Nanobody variants against a nucleocapsid protein

The target is a nucleocapsid protein, or possibly one domain of it. The nanobody's site is a mostly helical surface with a short loop at one edge.

Target sequence: MSHIDRMQVELRDLTDKIVALDSFIGGSPIFPQLEFAQQELMVQQLDAMKAYQLILSARIDLAIETE

Starting nanobody: EVQLVESGGGLVQPGGSLRLSCAASGFSDFSEAAIHWVRRAPGKGEELVARIILGDGKTYYADSVKGRFTISADISKNTAYLQMNSLRVEDTAVYYCARVGDSRGGLTLSFYEYHWGQGTLVTVSS

The predicted pose of the binder on its target:
Amino acid sequence: MSHIDRMQVELRDLTDKIVALDSFIGGSPIFPQLEFAQQELMVQQLDAMKAYQLILSARIDLAIETE
Amino acid sequence: EVQLVESGGGLVQPGGSLRLSCAASGFSDFSEAAIHWVRRAPGKGEELVARIILGDGKTYYADSVKGRFTISADISKNTAYLQMNSLRVEDTAVYYCARVGDSRGGLTLSFYEYHWGQGTLVTVSS
């Protein structure tokens, strides 16, 4: 599996986790029952994951361009 | 067996509109999960575009599409939609729908399953 292929698999895995966490925060009745600090950290975690997704996407783009 | 089928993609000029459909089958309960639209452009990676929580209709939109795209659902038809208005060349991508829910078809557990469609191509070009 190539370096680019590994990054693309990583991006897919990350996107699965992003949509799951977004759905939990946005729609699960459990989320508002969590301690407030946990709720805040989960929102920050989602933001961090989206930033990671953006950067990983840019790295994949660069790797393809420089082949 | 669970299936999601996207449709409605095509070639459209900048400023145009398209409506994507995501028809779901094989789910024991469609009405409580979340539906996401995610787009992929060659060499540009992935972006979460929009999400609707089917139980209460709450929506999310990426900043890049706010005011132009609208996500909706018809529970009676097990179908979600993405209305895309004022399309731009930057919107060119393969659009995927995903259903996210726990093993009971809702969002009440901590572990979720994801089911993805095969995608529909949207090309915005003059």

Every structure here is modeled, and every verdict on binding is a prediction from the modeled interface, not a measurement. Numbering runs sequentially along each chain and follows no antibody scheme.

In the starting design, binder H36 and R51 meet target D22, CDR3 lies along target residues from D16 to P29, and the framework reaches target T15 and D61. Each variant is made from the working design, meaning the best one so far.

1. The binder bearing L107->Y is predicted to stick to the target worse than the starting design. In CDR3, L107 rests against target S23, G27 and S28, with a backbone hydrogen bond to S28. The tyrosine trades these for target L34, while binder L109 moves onto target A20 and L21, suggesting that the loop settles differently.

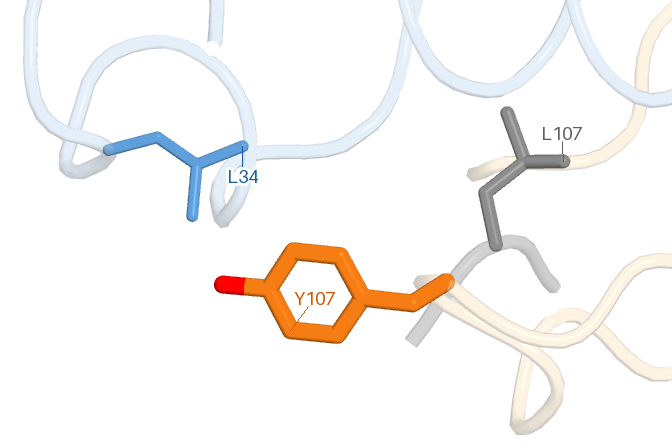
L107->Y beside target L34, with the old binder laid onto the new pose (old side chain gray, new one orange, target blue). Each close-up shows one of several predicted models, with close polar atoms joined by dashes; the description keeps to bonds found in a majority of the models.

2. Per the model, binding after E32->D moves sharply downward. This CDR1 glutamate has no stable contact with the target, yet shortening it leaves a binder that cannot be placed reliably. The contacts do not explain the loss.

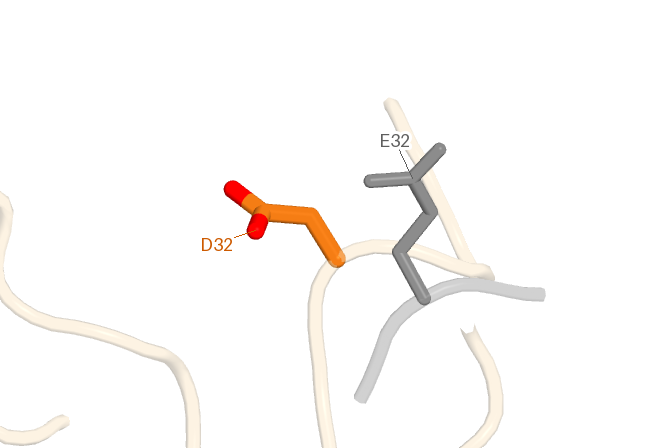
E32->D, with no target residue close enough to be drawn.

3. The thing to know about L107->Y/L109->P is that it strengthens the predicted interaction, and the pair enters the working design. Y107 now lies against target G27, S28 and P29 and hydrogen-bonds to the G27 backbone. Further along CDR3, P109 sits on target F24, which the leucine only grazes. The proline is the sole difference from variant 1, and its rigid ring may hold the loop in a shape that suits the site.

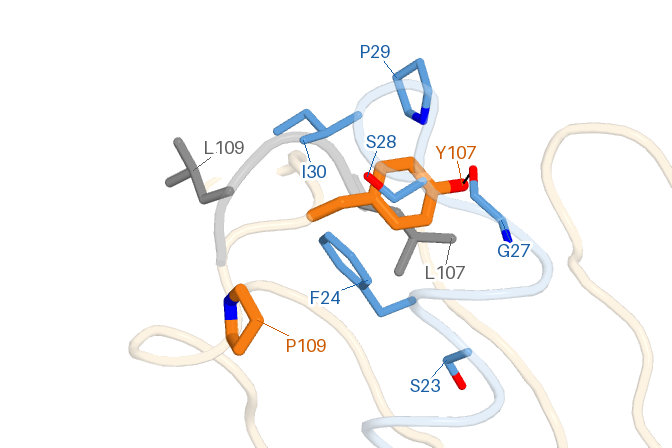
L107->Y/L109->P with target F24, G27, S28, P29 and I30.

4. Predicted binding after R51->H is far worse than that of the working design. In CDR2, R51 forms a salt bridge with target D22. Histidine still touches and hydrogen-bonds to that aspartate, but it is shorter and mostly neutral, so the missing charge is a likely cause. Binder P109 also leaves target F24, and binder Y114 leaves target V19.

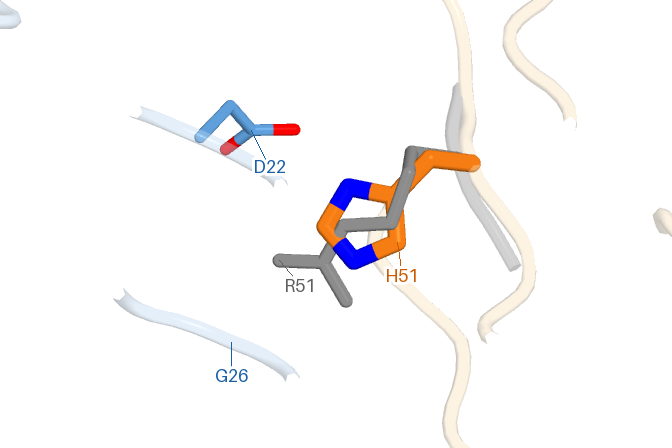
R51->H with target D22 and G26.

5. The binder bearing R51->E is expected to hold the target far less well than the working design. The model finds no dependable pose. Replacing the salt-bridging arginine with an acid would put like charges together at target D22, so repulsion is plausible.

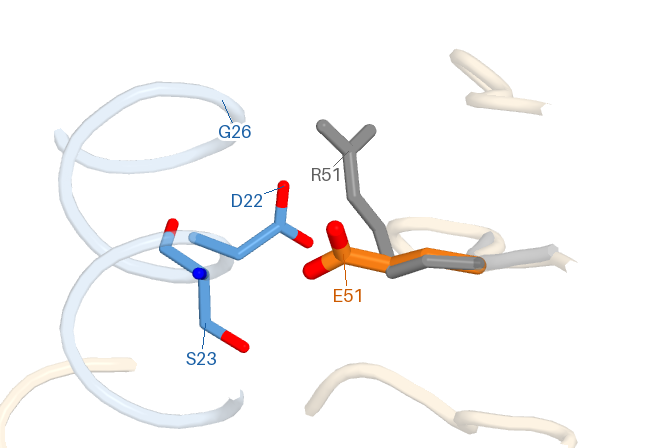
R51->E laid onto the earlier pose, with target D22, S23 and G26.

6. Modeled binding after I53->Y falls steeply relative to the working design. I53 in CDR2 fits against target G26 and G27, where the lack of side chains allows a close approach. A tyrosine ring may be too large for that space, though the variant's placement is too uncertain to confirm it.

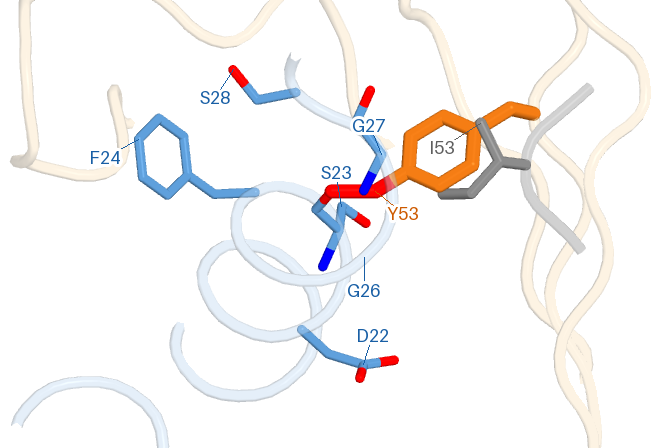
I53->Y with target D22, S23, G26 and G27.

7. The substitution A34->Q greatly weakens the computed interaction. The small CDR1 alanine just brushes target S23. There is no trustworthy pose for the glutamine variant, so crowding by the longer side chain is only an inference.

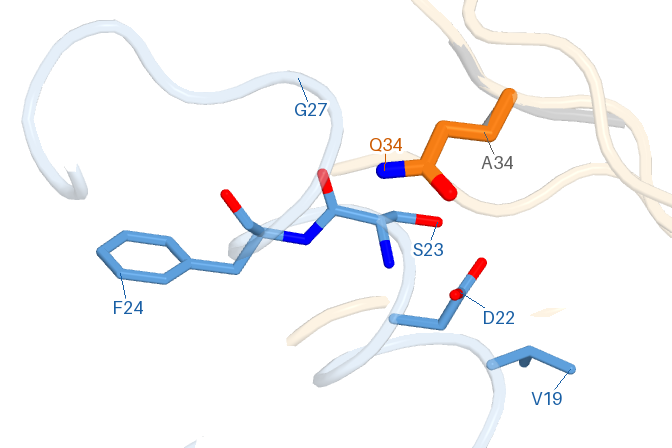
A34->Q laid onto the earlier pose, with target V19, D22 and S23.

8. Expected binding after I53->E/Y112->A is much poorer than that of the working design, and the pose is unresolved. One substitution puts a charge where CDR2 meets target G26 and G27, and the other removes the CDR3 ring that covers target A20. Either or both could be responsible.

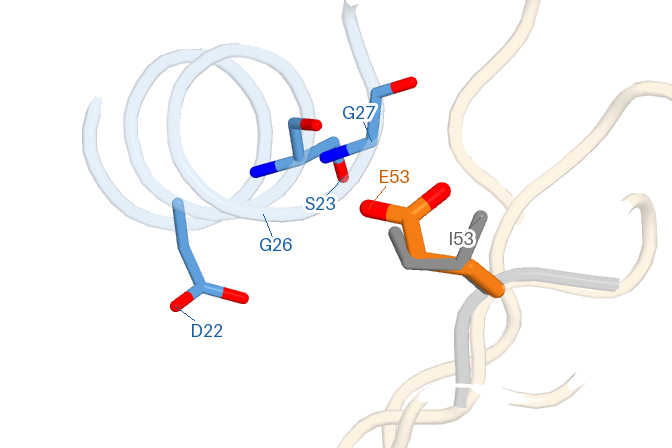
I53->E laid onto the earlier pose, with target D22, S23, G26 and G27.

9. The binder bearing Y114->I is predicted to grip the target better than the working design, and replaces it. This CDR3 tyrosine contacts target D16, V19 and A20, and isoleucine keeps D16 and V19. Binder H36 gains a hydrogen bond to the target V19 backbone, and binder V100 and P109 reach target S23 and A20, respectively. A compact hydrophobic side chain may let the helix seat better, outweighing lost hydrogen bonds to target Q53 and G27.

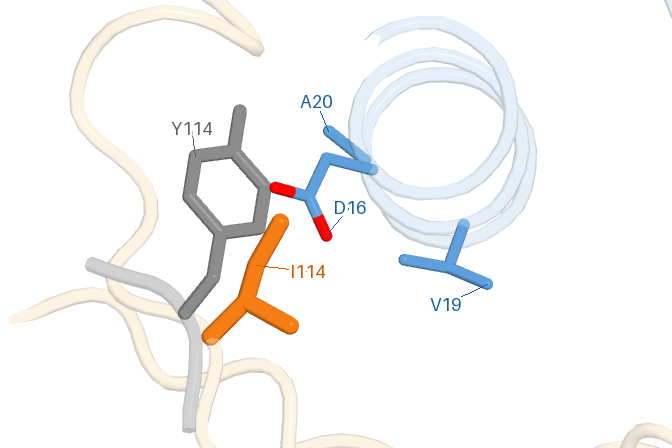
Y114->I with target D16, V19 and A20.

10. Per the model, I114->H sends binding far below that of the working design. Histidine stays on target D16 and hydrogen-bonds to its backbone, but loses target V19, as does binder W116. Both tyrosine and isoleucine reach that valine, so covering it appears to matter more than adding a polar contact.

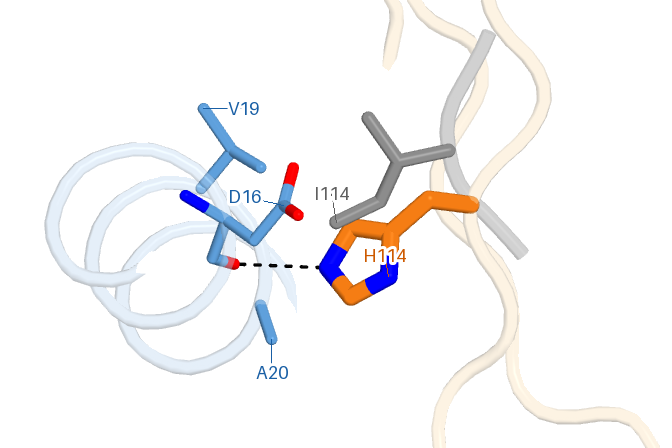
I114->H with target D16, V19 and A20.

11. The pair V100->L/Y112->F weakens the predicted interaction by a wide margin. Within CDR3, position 100 shifts from target V19 and S23 to A20 and S23. Y112 lies across target A20, S23 and F24, whereas phenylalanine, lacking only the hydroxyl, makes no lasting contact. Binder H36 also loses its bond to the target V19 backbone. The effects of the two substitutions cannot be separated.

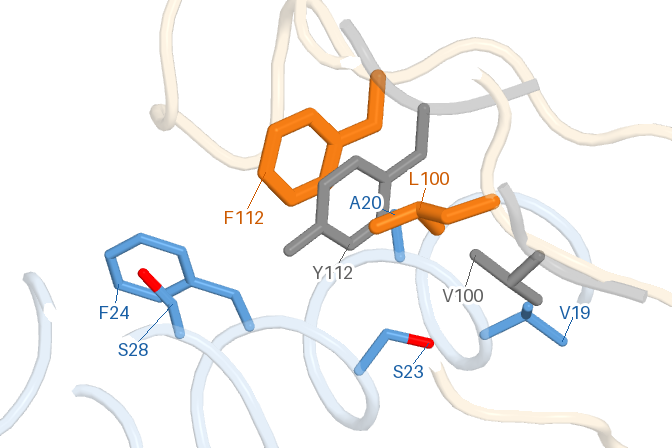
V100->L/Y112->F with target V19, A20, S23 and F24.

12. Computed binding after I53->S/Y112->V is far worse than that of the working design. Serine hardly reaches target G26 and G27, and valine keeps target A20 but gives up S23 and F24. Both smaller side chains cover less of the target, which probably explains the drop, though neither is tested alone.

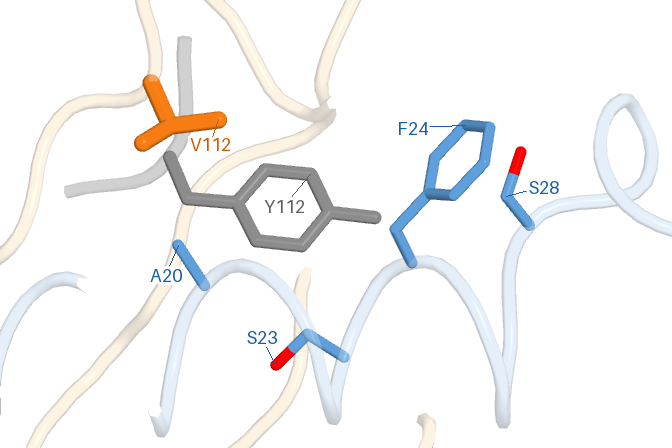
Y112->V with target A20, S23, F24 and S28.

13. The binder bearing T108->I is modeled as sticking better than the working design, and the substitution is carried forward. In CDR3, threonine skims target F24, and isoleucine lightly touches both F24 and I30. Neighboring binder Y107 gains a backbone hydrogen bond to target S28 and contact with P29, while binder P109 lets go of target A20 and L21. The benefit may come from a repositioned loop as well as a better match to nonpolar surroundings.

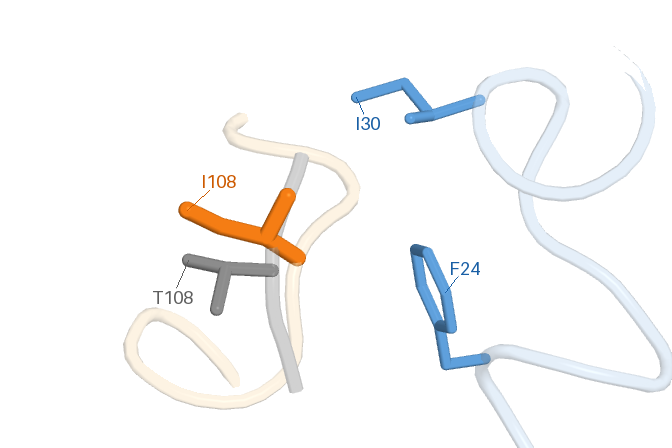
T108->I with target F24 and I30.

14. Per the model, binding after P109->L moves downward from the working design. Leucine, the starting residue, makes only glancing contact with target F24, where proline sits firmly. Binder Y107 loses its hold on target S28 and P29, and framework R40 loses a salt bridge to target D61. This fits the idea that proline organizes the loop.

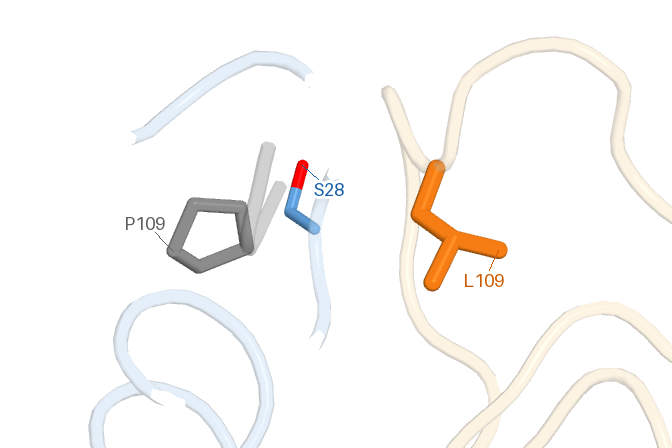
P109->L near target S28, with the old binder laid onto the new pose.

15. The thing to know about Y107->G is that it leaves the predicted interaction about the same, and the working design keeps its tyrosine. Y107 has a backbone hydrogen bond to target S28 and leans on P29 and I30, whereas glycine merely brushes target F24 and I30. Binder P109 regains target A20, which may compensate. In this version of the loop, the ring seems dispensable.

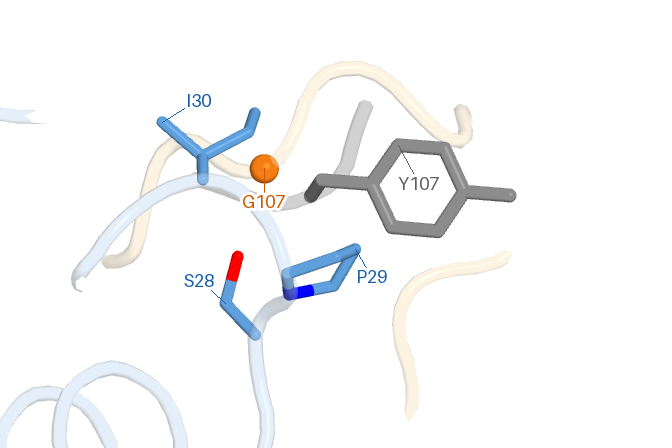
Y107->G with target S28, P29 and I30.

16. Predicted binding after P109->F is worse than that of the working design. Phenylalanine still contacts target F24, but binder Y112 comes away from target S23. Touching F24 is apparently not enough, which again points to proline's shape or its restraint of the backbone.

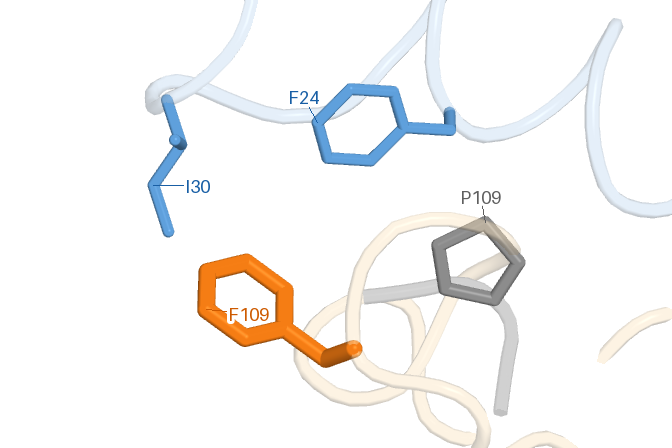
P109->F with target F24 and I30, the old binder laid onto the new pose.

The best design overall is variant 13, which carries L107->Y/T108->I/L109->P/Y114->I and is predicted to bind far better than the start, with a confidently modeled interface.

Final nanobody: EVQLVESGGGLVQPGGSLRLSCAASGFSDFSEAAIHWVRRAPGKGEELVARIILGDGKTYYADSVKGRFTISADISKNTAYLQMNSLRVEDTAVYYCARVGDSRGGYIPSFYEIHWGQGTLVTVSS

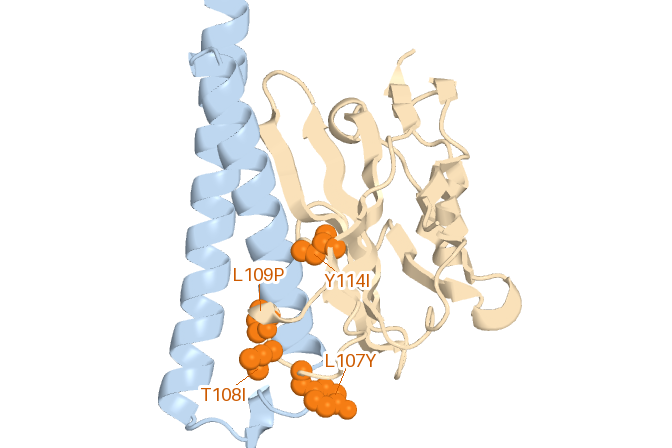
The whole final complex, with the target pale blue, the binder pale orange and the side chains that differ from the start as orange spheres.

The predictions favor a binder that pairs a positive charge with target D22 and fits closely along the surrounding helix. Binder R51 supplies the charge, supported by a hydrogen bond from H36. Binder I53 offers a medium-sized hydrophobic side chain to target G26 and G27, and I114 does the same for target V19. Binder V100 and Y112 cover target V19, A20, S23 and F24 and seem worth keeping, although they are changed only in paired substitutions. Framework R40, E46 and W116 extend the interface, but are never varied.

Near target F24 and I30, the predictions favor proline at binder position 109 and isoleucine at 108, and with those in place position 107 accepts either tyrosine or glycine. They disfavor histidine or an acid at 51, bulkier residues at 34 and 53, histidine at 114, and leucine or phenylalanine at 109. They also favor leaving binder E32 intact, even though it has no steady contact with the target.